Side-chain swaps in a nanobody modelled against a DUF7344 protein

The target is a DUF7344 domain-containing protein from Halobacteria.

Target sequence: MTEFPITDNDGLVQSTCKTDEILRLLADASRRRVVVSLENVEKNRIHREQLAQRLALPHEDETISGWERALHYIHLPLLADTGLIEYDRQEGTIRHYHCERLSDVLAAVDPE

Starting nanobody sequence, numbered sequentially along the chain: EVQLVESGGGLVQAGGSLRLSCVASGITISDRLMAWYRQPPGNERDWVATIFKDVTLYADSVKGRFTVSRDNAKNTLYLQMNSLEPEDTATYYCWDTDSRIWGQGTLVTVSS

The two are predicted to dock like this:
Amino acid sequence: MTEFPITDNDGLVQSTCKTDEILRLLADASRRRVVVSLENVEKNRIHREQLAQRLALPHEDETISGWERALHYIHLPLLADTGLIEYDRQEGTIRHYHCERLSDVLAAVDPE
Amino acid sequence: EVQLVESGGGLVQAGGSLRLSCVASGITISDRLMAWYRQPPGNERDWVATIFKDVTLYADSVKGRFTVSRDNAKNTLYLQMNSLEPEDTATYYCWDTDSRIWGQGTLVTVSS
């Protein structure tokens, strides 16, 4: 089994992903935080600025603007390339899709 | 029945090296998403390294010092640990994501 479905909230397959692609994507610790934060969004939609607000930790010297730049130029394009999200660069809106294999990979890089 | 058996732990001086082994039975490890974790005395279990096919990932604390690999003919996962530090002292565990089975652990003690 080399490809896994990426589905919307209704279970409709939008695309597929491979385990090794997910692993390479999740090698970056900051990007793991982005993915975890997206999975915690109640609806499957969020604006880039709102996501940056969830990610920024002031006691760690992180800023919302710094996160917004990192999301826009680095993390969101990479996530969109895999099909895990759709990212509207002009509106700043993000739609997050579901992949069971992503959860498996996150478990393999985080303790349970 | 899936079983994972770790070995190779022991007492080693700081700066030394050890190679841990995880022998698997009941599964064939060649296509498995597998990981090494460690639990320092009195602390939570921490992720160390993950392997899937030719892709490997490492926690920042061990990157450059530890290497995960496998020998498919022996159905064995390895963790080569170099330049060991006292902070590497822990019980090391092998993990198979698909079966969700832990091994029994092997204790590594690094003396200063």

All structures and effects on binding described here come from computational prediction, not from laboratory tests.

Following L33→E in CDR1, the binder is predicted to bind the target more weakly. The original leucine lies against target L23, V105 and A108, whereas the glutamate design yields no reliable model of the complex. These target side chains are all nonpolar, so a carboxylate placed among them would probably lose water without gaining a compensating partner. The starting sequence remains the working design.

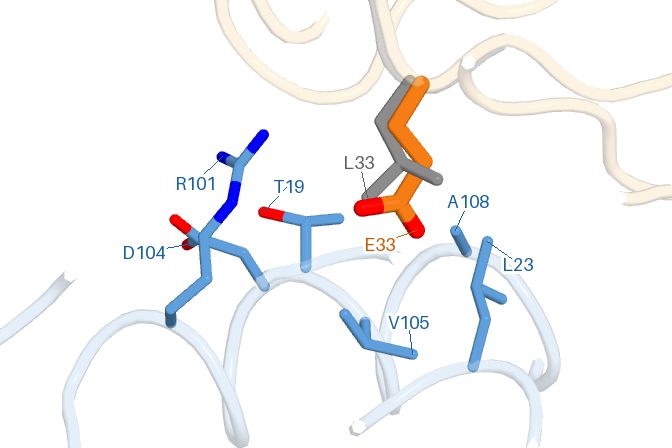
L33→E is overlaid on the earlier pose near target L23, V105 and A108, with the old side chain gray, the new one orange and target residues blue. Only one of the repeated predictions is pictured each time, with dashes for its possible hydrogen bonds; the text follows the consensus of the predictions, so the two can differ.

The predicted effect of L33→I on binding, judged against the working design, is a reduction. Leucine's contacts with target L23, V105 and A108 give way to an uncertain placement of the binder. Isoleucine is equally large and nonpolar but branches closer to the backbone, which suggests that shape matters in these surroundings as well as hydrophobicity. L33 stays.

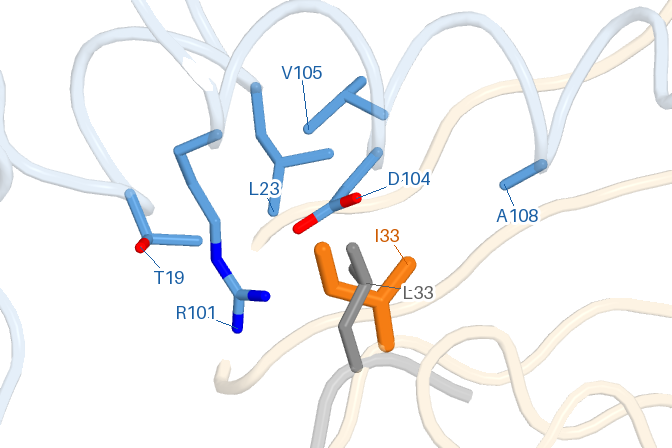
L33→I is shown with target T19, L23, V105 and A108.

The T50→W design, altered in CDR2, is modelled as binding less strongly than the working design. Binder T50 forms a hydrogen bond to the backbone of target A108, and with tryptophan there is no dependable arrangement of the two proteins. The swap removes a small hydroxyl-bearing side chain and adds a large ring system, so lost hydrogen bonding or crowding could be responsible. It is not kept.

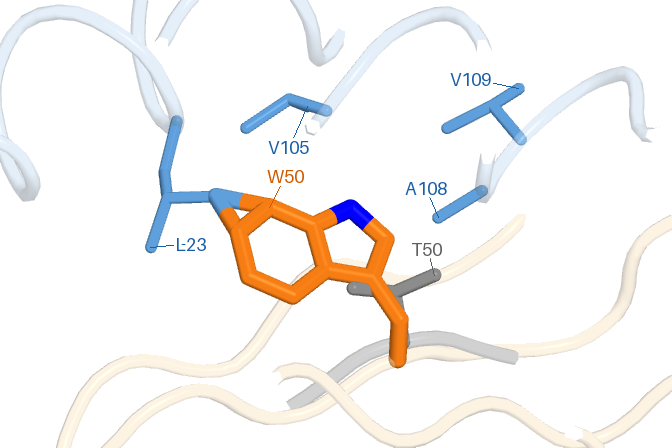
T50→W is shown with target L23, V105, A108 and V109.

If F52→Y is made in CDR2, predicted binding is likely to be comparable. The phenylalanine rests on target T19, D20 and L23, and the tyrosine keeps T19 and D20 while losing L23. The aromatic ring common to both may supply most of what this position contributes, with the added hydroxyl bringing no evident benefit. The working design retains F52.

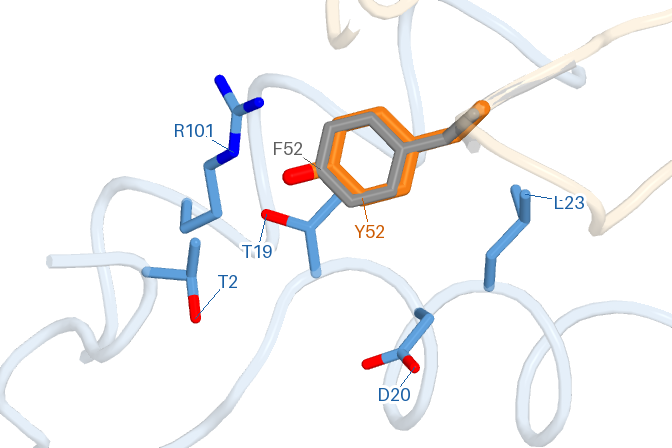
F52→Y is shown with target T19, D20 and L23.

One would expect the design combining the binder swaps R32→N, L33→I and T97→F to bind the target more tightly than the working design. Binder position 32 makes no persistent contact as either arginine or asparagine. At position 33, the contacts move from target L23, V105 and A108 to T19 and L23. In CDR3, where threonine reaches only target D104, phenylalanine also covers V105 and A108. Elsewhere, binder L57 gains target L26 and binder W95 gains target A108, while binder Y37, W47 and T50 lose their hydrogen bonds to the target backbone at A107 and A108.

The interface thus appears to trade polar contacts for nonpolar packing. One reading is that F97 takes over the surface that leucine 33 vacates, which would explain why isoleucine is accommodated here although it fares poorly alone. The swaps arrive together, however, and none can be given the credit individually. All three enter the working design.

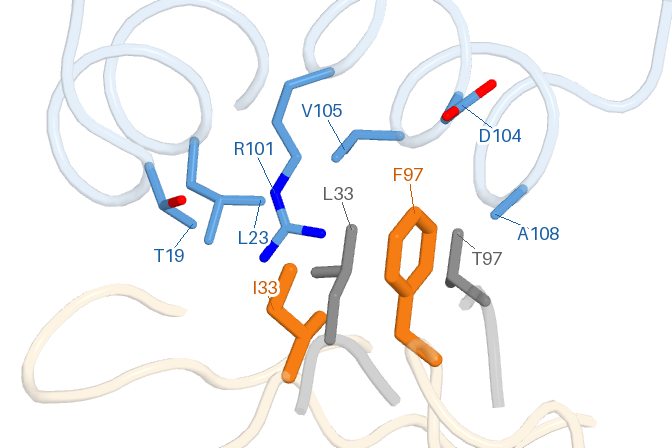
L33→I and T97→F are shown with target T19, L23, D104, V105 and A108.

With D98→W in CDR3, the binder is predicted to hold the target far less firmly. The aspartate forms a salt bridge with target R101, while the tryptophan design has no convincing bound pose. An indole can stack against arginine but cannot balance its charge, so the result suggests a need for an acid here, a lack of room for the ring, or both. The swap is discarded.

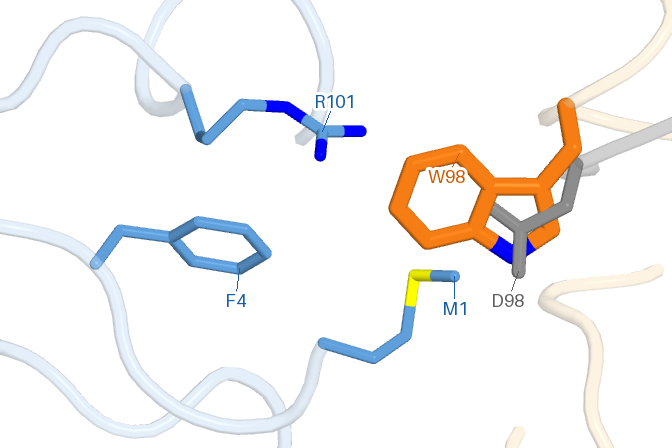
D98→W is shown with target M1, F4 and R101.

Following V55→M in CDR2, modelled binding is much weaker. Valine sits against target L23 and R24, and methionine leaves the position of the binder unresolved. Both residues are nonpolar, but methionine is longer, unbranched and more flexible, and it may fit poorly where a compact branched side chain meets the target helix. V55 stays.

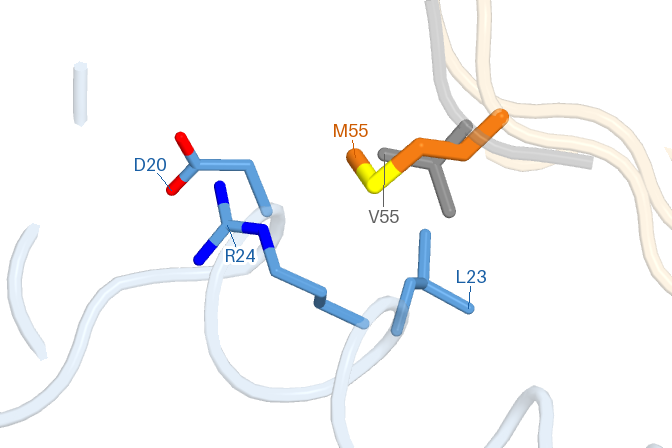
V55→M is shown with target D20, L23 and R24.

The computed effect of T50→R, F52→I and F97→W together is a large reduction in binding. In the working design, binder T50 only grazes target V109, F52 lies on target T19, D20 and L23, and F97 covers target D104, V105 and A108. No trustworthy complex emerges after the swaps. A long charged side chain near nonpolar surface, the loss of one aromatic ring and the enlargement of another could each do harm, but their effects cannot be separated. None is carried forward.

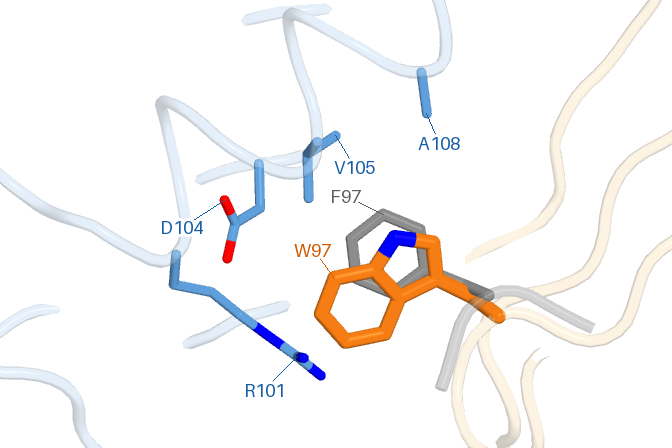
F97→W is overlaid on the earlier pose with target R101, D104, V105 and A108.

For the D54→Y design, altered in CDR2, predicted binding is far weaker than for the working design. Binder D54 pairs with target R24 in a salt bridge, and the tyrosine design cannot be placed on the target with confidence. As at position 98, an aromatic residue replaces an acid facing an arginine, and the missing charge pair is a plausible cause, although the extra bulk may contribute. D54 is retained.

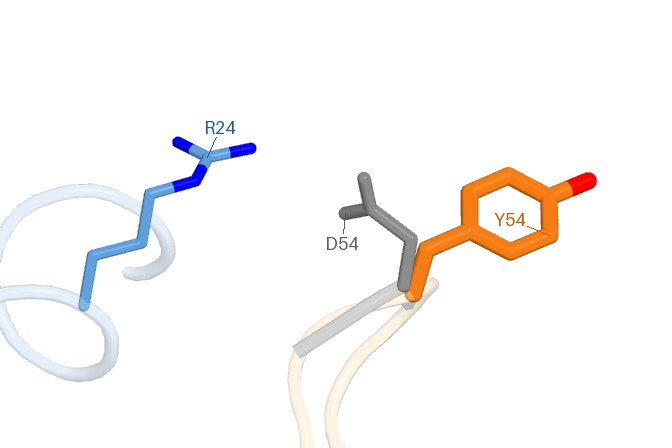
D54→Y is shown with target R24.

If V55→E is made, binding is expected to be much poorer. Valine's packing against target L23 and R24 is replaced by no well-defined pose. Although R24 might seem to offer glutamate a partner, it already pairs with binder D54, and the new charge would lie near nonpolar L23 and acidic D20 of the target. Together with the methionine result, this suggests that long side chains unbranched near the backbone suit the site poorly, whether charged or not. The working design is unchanged.

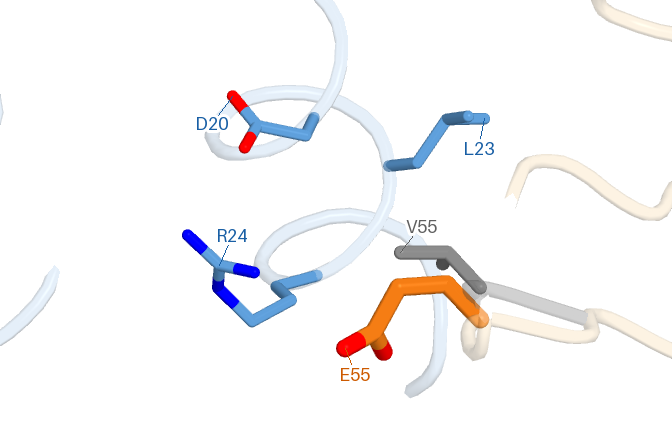
V55→E is shown with target D20, L23 and R24.

One would expect the D98→E design to bind the target more tightly than the working design. Both acids form a salt bridge with target R101, so the contacts alone do not explain the gain. Glutamate's additional methylene may let the charges meet with less strain. Set beside the tryptophan result, this supports a preference for negative charge at this position. E98 joins the working design.

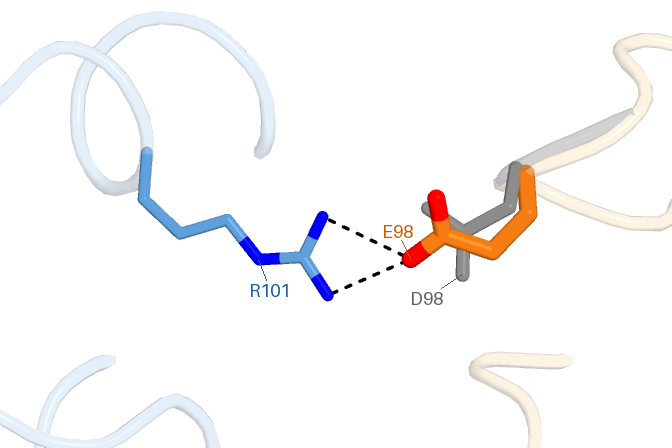
D98→E is shown with target R101.

With F52→R, the modelled binder holds the target much less firmly. Phenylalanine contacts target T19, D20 and L23, whereas the arginine design settles into no credible complex, despite the possibility of a charge pair with D20. Since tyrosine was tolerated in the starting sequence, the likely requirement is an aromatic ring lying against the helix, which a flexible charged chain does not replace. F52 stays.

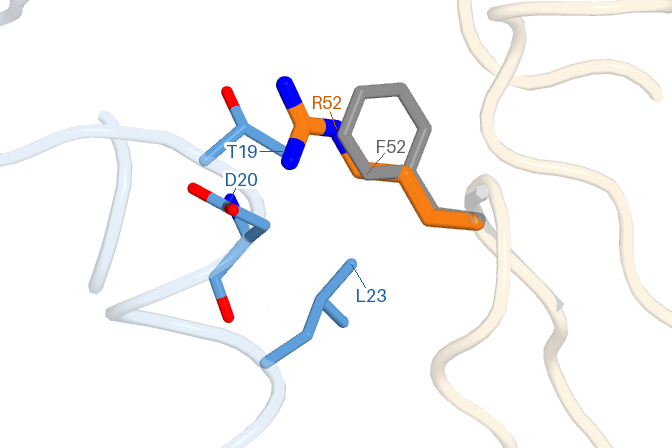
F52→R is overlaid on the earlier pose with target T19, D20 and L23.

Following V55→I, the binder is predicted to bind more strongly. Isoleucine keeps valine's contacts with target L23 and R24 and also reaches D20, and a backbone hydrogen bond appears between binder Y58 and target R32. Unlike methionine and glutamate, isoleucine preserves the branch at the β-carbon, so it probably maintains valine's fit while its extra carbon covers a little more surface. The swap is carried forward.

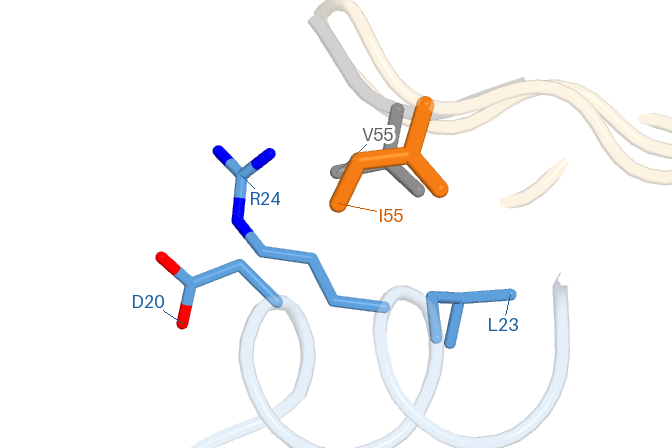
V55→I is shown with target D20, L23 and R24.

The predicted effect of I33→L, which restores the starting residue, is a large reduction in binding. Isoleucine now touches target T19, while the leucine design lacks a reliable pose. The preference is therefore the reverse of that in the starting sequence, and this single swap shows that I33 matters to the present design. Leucine may compete with binder F97 for target V105 and A108, although other intervening swaps could also be involved. I33 is kept.

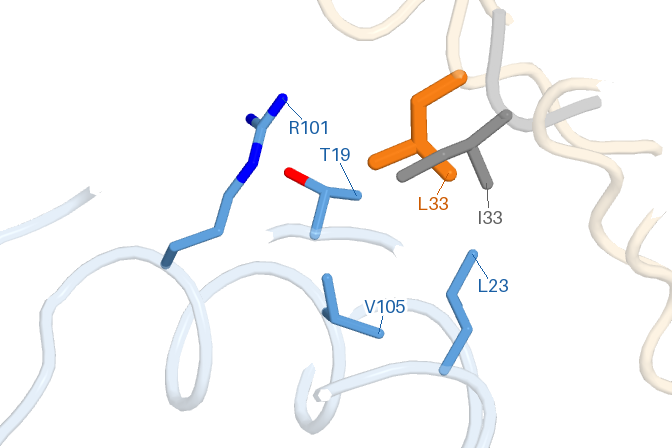
I33→L is shown with target T19, L23, R101 and V105.

The R100→K design, altered in CDR3, is modelled as binding about as strongly as the working design. Neither side chain makes a lasting contact with the target, and the positive charge is conserved. The backbone hydrogen bond between binder Y58 and target R32 disappears without an evident penalty, which suggests that it contributes little. R100 remains.

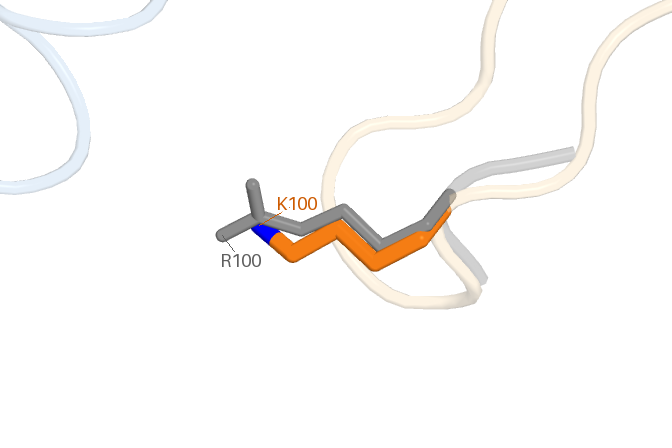
R100→K is shown with no target residue close enough to be drawn.

If T56→F, S99→N and R100→K are made together, predicted binding is likely to be comparable. Binder position 56 in CDR2 only brushes target A27, whether as threonine or phenylalanine, and positions 99 and 100 have no consistent target contact before or after. The added ring apparently finds little surface to cover at this edge of the interface. These swaps are not adopted.

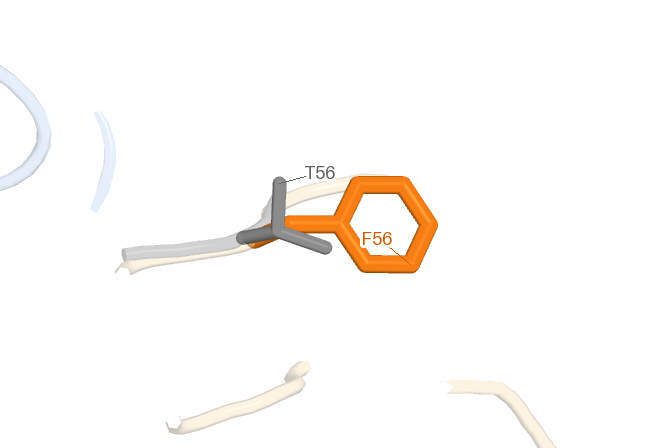
T56→F is shown with no target residue close enough to be drawn.

The best design overall carries the binder swaps R32→N, L33→I, V55→I, T97→F and D98→E. Its predicted binding is far better than that of the starting nanobody, although the modelled interface is only moderately certain.

Final sequence: EVQLVESGGGLVQAGGSLRLSCVASGITISDNIMAWYRQPPGNERDWVATIFKDITLYADSVKGRFTVSRDNAKNTLYLQMNSLEPEDTATYYCWDFESRIWGQGTLVTVSS

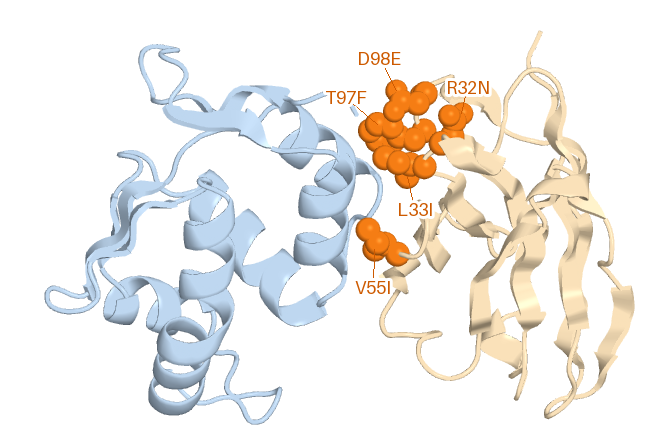
The whole final complex is shown with the target pale blue, the binder pale orange and side chains that differ from the start as orange spheres.

For this target, the predictions favor a largely nonpolar interface flanked by acids that pair with arginines. Along the target helix from T19 to A27, they favor an aromatic ring at binder position 52 and a β-branched hydrophobic residue at 55, preferably isoleucine, with binder L57 covering target L23, L26 and A27. Against target D104, V105 and A108, the best design places F97, with W95 also on A108, and in this setting isoleucine is preferred at binder position 33. The framework contributes as well, with binder Y37 hydrogen bonding to the backbone of target A108 and binder W47 lying against target R32 and V109. Target R24 is served by aspartate at binder position 54, and target R101 by an acid at 98, where glutamate does best.

The predictions argue against replacing either acid with an aromatic residue, introducing glutamate at 33 or 55 or arginine at 52, and placing methionine at 55 or a bulky side chain at 50. The swaps tried at binder positions 56, 99 and 100 offer little. Even the choice between leucine and isoleucine depends on the rest of the design, so a preference at one position should be reassessed when its neighbours change.